# Stepwise changes to a minibinder for a bacterial ASCH domain protein

The target was a bacterial ASCH domain-containing protein.

Target sequence: MPVFNFLKQFADKVERGEKRQTIRAKRRDGRNSRVGDKLYLYTGMRTKSCRKLGAVICTSVQQITIDRHGINIDGVWLLRQEEVQLAIADGFEGIYEMKCFFNKEHGLPFEGLLYKW

Starting binder sequence: SEAEKLEAEYAEMRKMPGGKDYVALYKRIIAEEELSEEEMVRFDEGLEVSQVWQAEQKAKKAANQ

A model of the two together, with the target as the first chain:
Amino acid sequence: MPVFNFLKQFADKVERGEKRQTIRAKRRDGRNSRVGDKLYLYTGMRTKSCRKLGAVICTSVQQITIDRHGINIDGVWLLRQEEVQLAIADGFEGIYEMKCFFNKEHGLPFEGLLYKW
Amino acid sequence: SEAEKLEAEYAEMRKMPGGKDYVALYKRIIAEEELSEEEMVRFDEGLEVSQVWQAEQKAKKAANQ
């Protein structure tokens, strides 16, 4: 069963149902979560403050590339306003914060999967 | 180190009721192993026990100061 850990800055939004998506790197073994999978959501994994945020059903899995020049979802480049909407839905205040976060955590261009529930 | 801190926390957590099973499941989750639904239920139960147990240990520590 898939387990997703969320940073403190996103945890409350996930628990309240305000953030209903996450963007993750693909697994090296290719066993990525799929539509219909039950997703177990936590914060503080590897710490004493580990807390369950919820359990949800995955409704969407899309391929995503995040790059300095744009964001591609399932082969389609997003419009500027769609990039803003994606960033807000993912728990950021805007596109700049989102791209800085992914650049710092993974480097750009980042290729991964966009999960929704 | 962070690894040494985590192992020390696991050693402490093993002391709680059901702690050995909880730590074993926790380590598998961190290693990105796939758990069954039954195992996830057991992990969630252990997490609740751990929160109570940690609060009790914190209270004992505060009372000894």

All structures here were computed, and each outcome reflects a model's rating of the predicted interface rather than a measurement.

## Step 1: L35Y, M40W and F43Y

The binder's loop residue L35 shared a backbone hydrogen bond with target M1. In helix 3, M40 nestled among target M1, V3, Y40 and Y42, while F43 lay against target Y42 and M45. Enlarging all three caused a large predicted loss, so the starting design remained the template. The variant could not be placed reliably, perhaps because the bigger side chains crowded a snug hydrophobic patch.

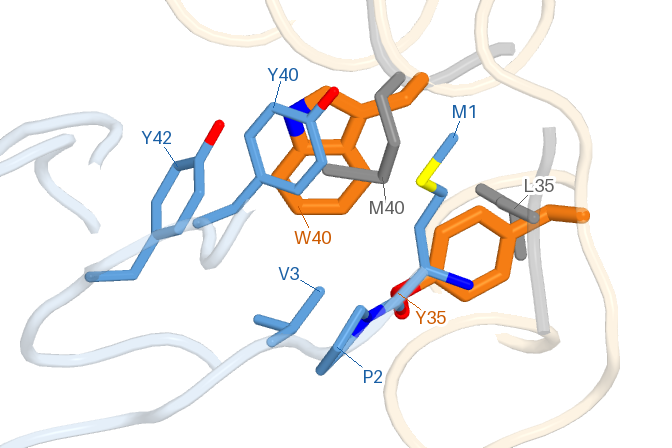
M40W and L35Y near target M1, V3, Y40 and Y42, with old side chains in gray, new ones in orange and target residues in blue. Each close-up shows one of several predicted models, with close polar atoms joined by dashes; some don't hold up in repeat predictions, and the text doesn't count them.

## Step 2: Q54I

Q54, in the binder's helix 3, only grazed target K48. Isoleucine left the prediction essentially unchanged and was not kept. It did rest against K48, suggesting that extra packing at this edge was worth little.

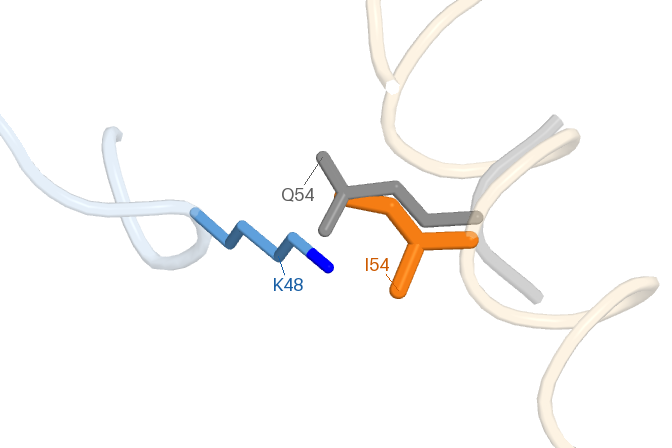
Q54I beside target K48.

## Step 3: E9Q, F43Y and Q51L

Binder E9, in helix 1, leaned on target K48. In helix 3, F43 covered target Y42 and M45, and Q51 hydrogen-bonded to the backbone of target C50. The result was a large predicted loss, with no dependable binding pose. F43Y, shared with step 1, was a plausible cause because burying a hydroxyl is costly, but it was never tested alone.

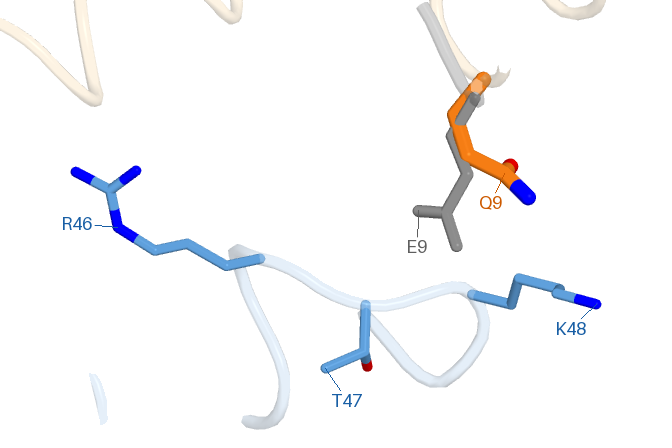
E9Q with target R46, T47 and K48.

## Step 4: E34A and E37L

The binder's loop residue E34 brushed target M1 and R31, while E37 in helix 3 touched M1 and formed a salt bridge with target K38. Removing both charges gave a predicted loss. A34 and L37 retained contact only with M1, and the binder may have become a poorer match for this positively charged surface.

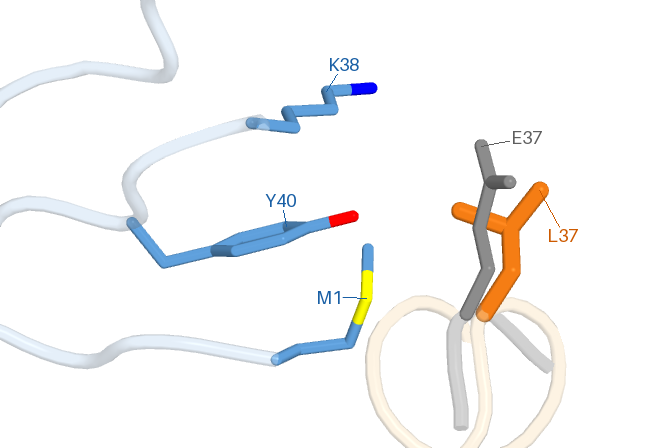
E37L with target M1, K38 and Y40.

## Step 5: Y26Q, E37W and D44E

Y26, in the binder's helix 2, sat against target M45 and C50 and hydrogen-bonded to the R46 backbone. In helix 3, E37 paired with target K38, and D44 made a hydrogen bond to target Y42 and a salt bridge to target K52. A predicted loss followed.

E44 preserved both polar links, but Q26 traded the ring's contacts for a hydrogen bond to the target's M45 backbone, and W37 merely skimmed target Y40. Positions 26 and 37 therefore seemed the likelier causes, though contacts also shifted elsewhere.

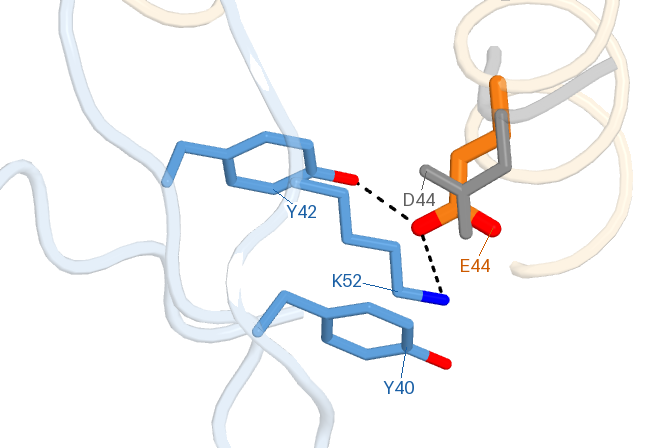
D44E with target Y40, Y42 and K52.

## Step 6: E9F, Y26F and Q54H

Binder E9 and, faintly, Q54 met target K48, while Y26 engaged target M45, R46 and C50. These substitutions produced a predicted loss. F9 packed against target T47 and K48, and H54 against K48. F26 touched target M45 and R46 but gave up C50 and the hydrogen bond. Added packing around K48 apparently did not offset the other changes.

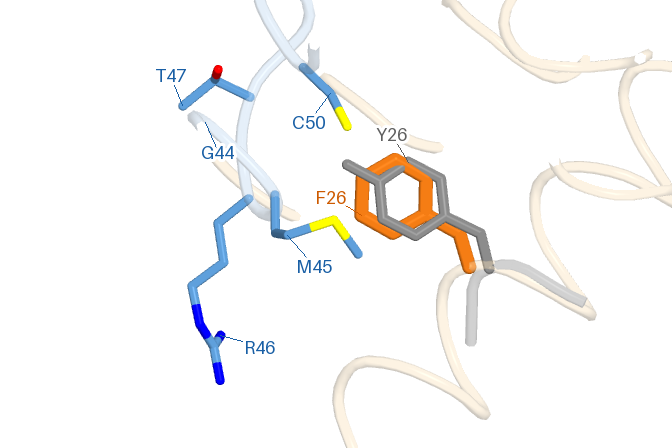
Y26F with target M45, R46 and C50.

## Step 7: E9T, E32Y and E37Y

The binder's loop residue E32 held target R27 through a backbone hydrogen bond and a salt bridge. E9 contacted target K48, and E37 paired with target K38. Replacing the three glutamates brought a predicted loss. T9 still reached K48, but Y32 only rested on R27, and Y37 made glancing contacts. As in step 4, reduced charge complementarity was a possible reason.

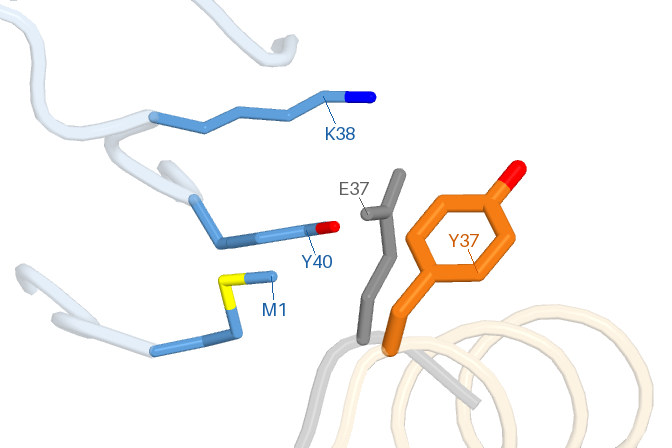
E37Y with target M1, K38 and Y40.

## Step 8: E2D and E34Q

E2, near the binder's N-terminus, had no stable target contact, and E34 lightly touched target M1 and R31. The pair delivered a predicted gain and became the template. D2 remained unengaged, while Q34 brushed target M1, P2, R27 and R31. The binder's E32 salt bridge and Q51 hydrogen bond both disappeared, so the contacts offered no clear explanation.

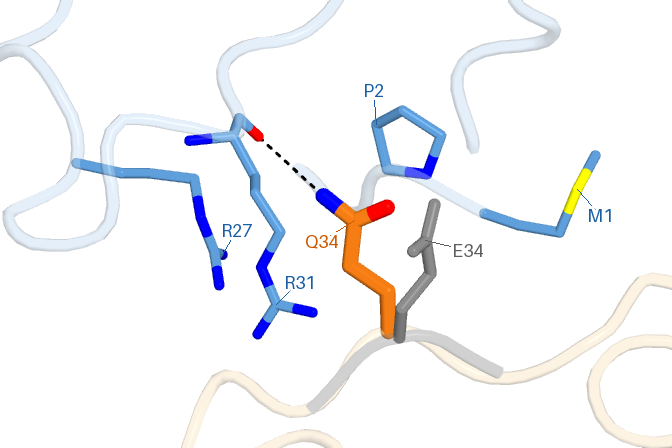
E34Q with target M1, P2, R27 and R31.

## Step 9: Y22F, E32D and Q34E

Binder Y22, in helix 2, had no lasting partner on the target. The E32 backbone bonded to target R27, and Q34 made its light loop contacts. This combination registered a predicted loss. F22 stayed unengaged and D32 kept the bond, while E34 no longer reached target P2 or R27. Together with step 8, this hinted that glutamine suited position 34 better than glutamate.

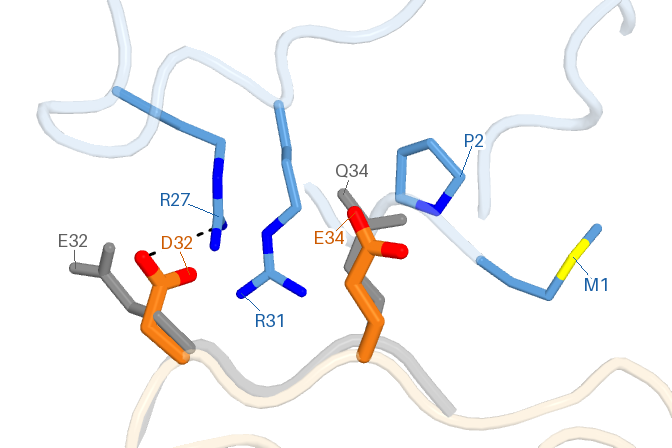
Q34E and E32D with target M1, P2, R27 and R31.

## Step 10: L47G

L47, in the binder's helix 3, fitted against target Y42, C50 and R51. This single substitution caused a large predicted loss, and the model found no convincing placement. Glycine probably did double harm, removing hydrophobic packing and loosening the helix.

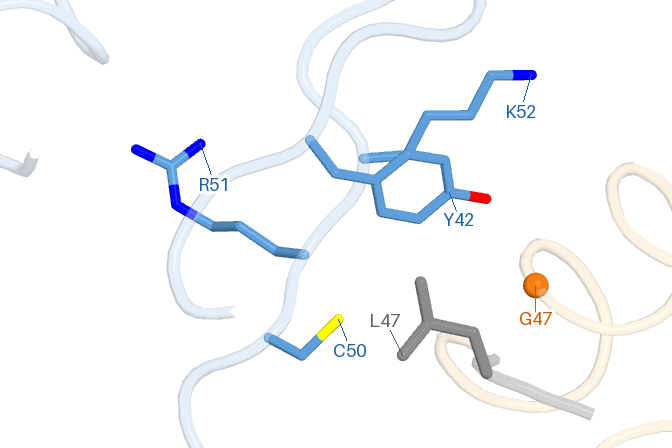
L47G with target Y42, C50, R51 and K52.

## Step 11: Q34E, L35P and F43L

In the binder's loop, Q34 grazed the target around M1 and R27, and L35 bonded to the M1 backbone. F43 rested on target Y42. The predicted loss was large, leaving no trustworthy complex to inspect. Proline lacks a backbone NH and may have broken the link to M1, while leucine may have covered Y42 less well than a ring.

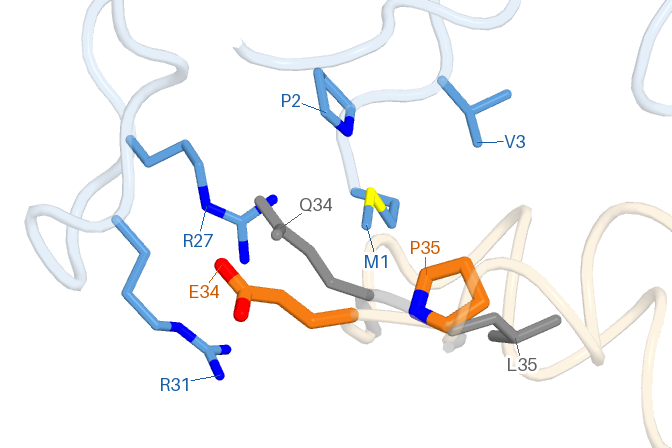
Q34E and L35P with target M1, P2, R27 and R31.

## Step 12: E9L and I30Y

Binder E9 lay along target K48, and I30 in helix 2 held target R46 through packing and a backbone hydrogen bond. Changing both led to a predicted loss. L9 reached target T47 as well as K48. Y30 still touched R46 but without the bond, and binder Y26 slipped off target C50, suggesting that the bulkier ring disturbed the seating of helix 2.

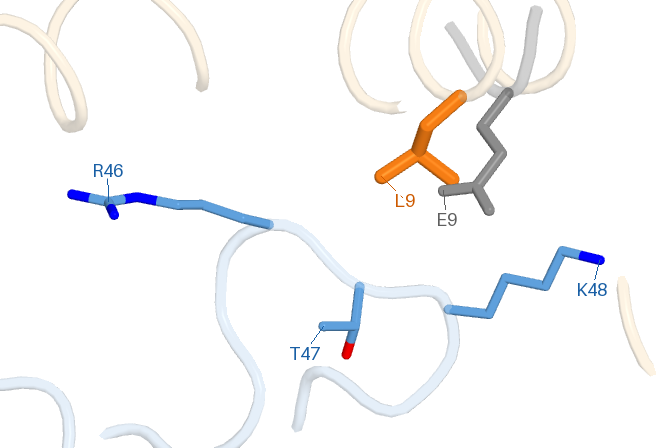
E9L with target R46, T47 and K48.

## Step 13: K5L

K5, in the binder's N-terminal loop, made no persistent contact with the target. Leucine yielded a predicted gain and joined the template. L5 had no steady partner either, so contacts did not explain the result. One possibility was that removing a positive charge eased repulsion from target R46 and K48.

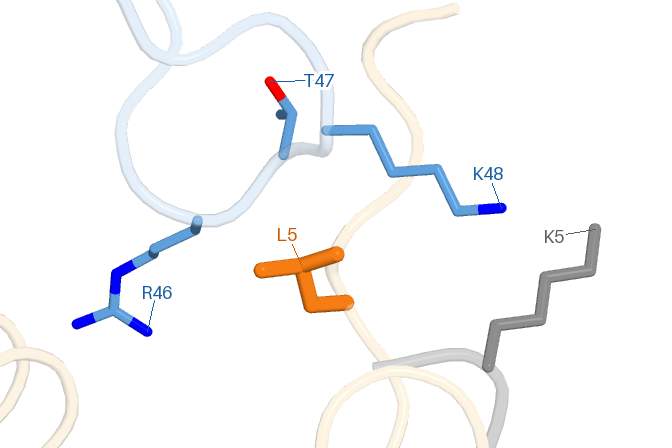
K5L near target R46, T47 and K48, with the old binder laid onto the new pose.

## Step 14: E9R, L35V and M40R

Binder E9 met target K48, L35 bonded to target M1, and M40 filled the patch of target M1, V3, Y40 and Y42. A large predicted loss resulted, and the pose became uncertain. Arginine at position 40 would push a charge into hydrophobic surroundings, while at position 9 it would face a lysine. Either could have been damaging.

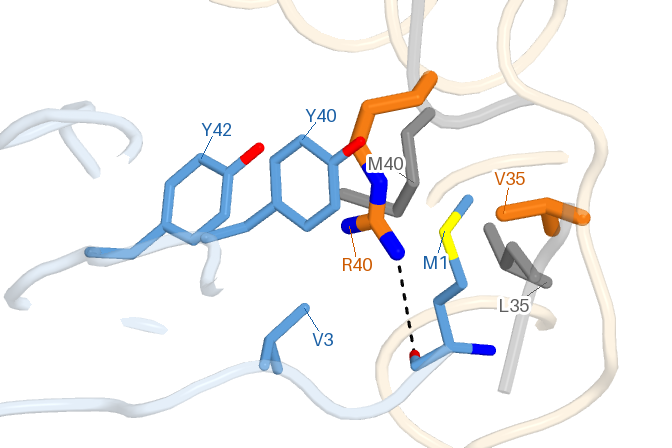
M40R and L35V with target M1, V3, Y40 and Y42.

## Step 15: L5W and I30S

Binder L5 lacked a regular target contact, whereas I30 packed against and bonded to target R46. The variant showed a large predicted loss. Yet W5 lay across target R46, T47 and K48, and S30 kept both interactions, so the contacts did not account for it. Serine may have weakened helix 2, or tryptophan may have fitted awkwardly.

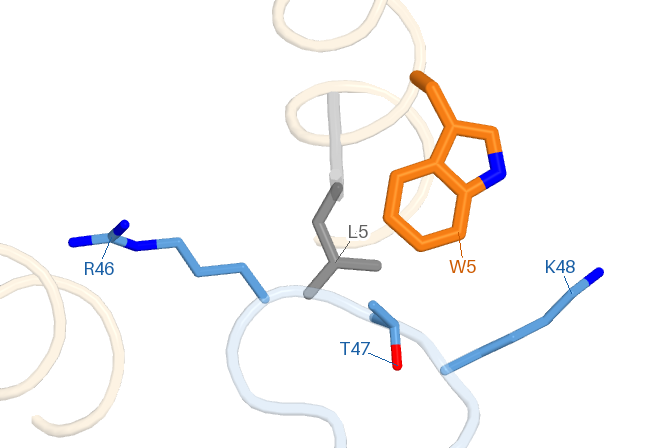
L5W near target R46, T47 and K48, with the old binder laid onto the new pose.

## Step 16: I29V

I29, in the binder's helix 2, spanned target V3 and M45. Trimming it by one carbon was enough for a predicted loss. Valine reached the same partners but presumably filled the space between them less completely.

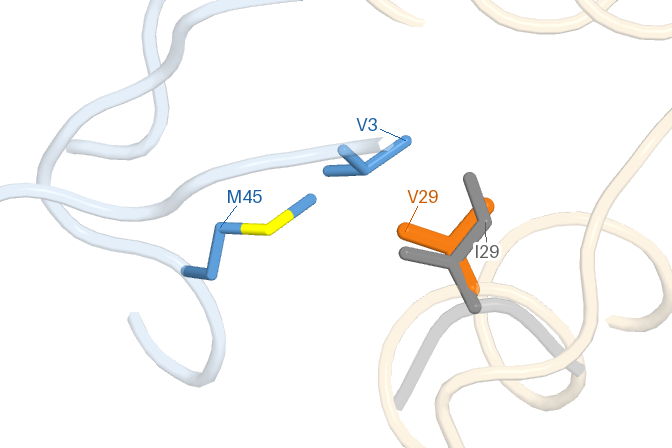
I29V with target V3 and M45.

## Step 17: L5K, Y26K and E32G

Binder L5 had no stable partner, Y26 engaged target M45, R46 and C50, and the E32 backbone bonded to target R27. Together the substitutions gave a large predicted loss, without a reliable pose. L5K reversed the gain of step 13, and K26 probably put an unwelcome positive charge near target M45 and R46.

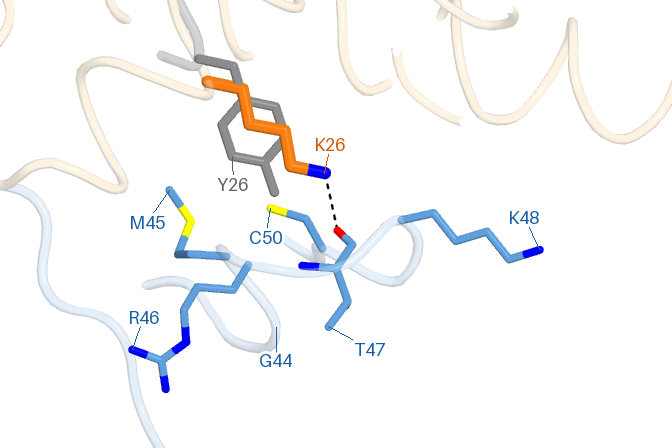
Y26K with target M45, R46, K48 and C50.

## Step 18: L6S, Y26L and E32G

The binder's loop residue L6 by now had no consistent target contact. Y26 still met target M45, R46 and C50, and E32 still bonded to target R27. This set earned a predicted gain, and all three substitutions entered the template.

S6 stayed unengaged, L26 packed against M45 alone, G32 kept the backbone bond, and binder D2 newly reached target T47. The tyrosine hydroxyl and glutamate side chain thus appeared dispensable here, although no single substitution could be credited.

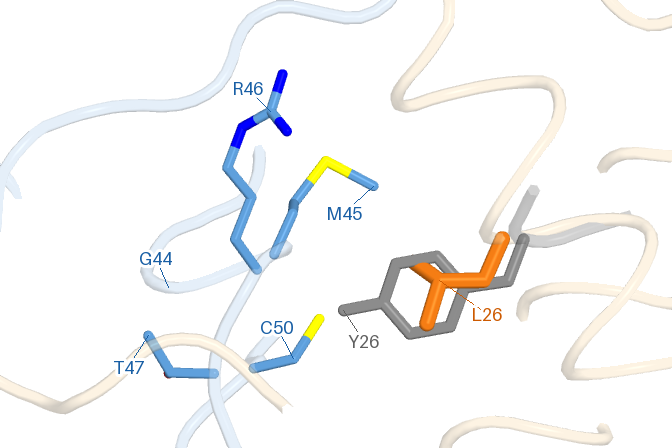
Y26L with target M45, R46 and C50.

## Step 19: S36F, E37I and F43P

The binder's loop residue S36 skimmed target M1, E37 rested on that same methionine, and F43 covered target Y42 and M45. The outcome was a large predicted loss, and the template was retained. No credible pose emerged, plausibly because proline both removed the aromatic ring and distorted helix 3.

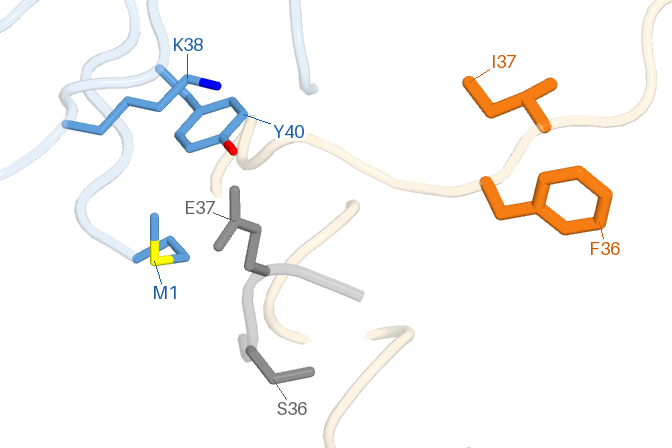
E37I and S36F near target M1, K38 and Y40, with the variant laid onto the earlier design's pose.

## What the predictions favor

The best design came from step 18. It carried E2D, K5L, L6S, Y26L, E32G and E34Q, for a large predicted gain over the start.

Final binder sequence: SDAELSEAEYAEMRKMPGGKDYVALLKRIIAGEQLSEEEMVRFDEGLEVSQVWQAEQKAKKAANQ

Its confidently modelled complex included contacts not evident in the individual steps. Binder L5 lay against target R46, T47 and K48 and shared a backbone hydrogen bond with R46. Binder D2 hydrogen-bonded to target S49, Q34 bonded to the target's R31 backbone, and E9 formed a salt bridge with target K48.

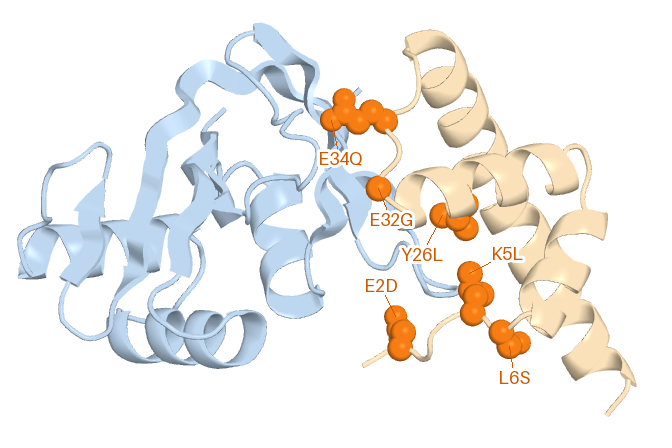
The final complex, with the target pale blue, the binder pale orange and side chains that differ from the start as orange spheres.

The predictions favor a closely fitted hydrophobic core, with binder I29, M40, F43 and L47 covering target V3, Y40, Y42, M45 and C50. Single substitutions support keeping the full side chains at positions 29 and 47, while the case for M40 and F43 rests on combined changes. At binder position 26, leucine appears sufficient against target M45.

Around that core, the favored binder keeps backbone hydrogen bonds from I30, G32 and L35 to target R46, R27 and M1, respectively. It presents acidic E9 and D44 to target K48 and K52, retains E37, and has leucine rather than lysine at position 5 and glutamine at position 34.

The predictions argue against shrinking the core and, less directly, against enlarging or charging it. They also disfavor designs with proline at binder position 35 or 43, or with positive charges facing target R46 and K48.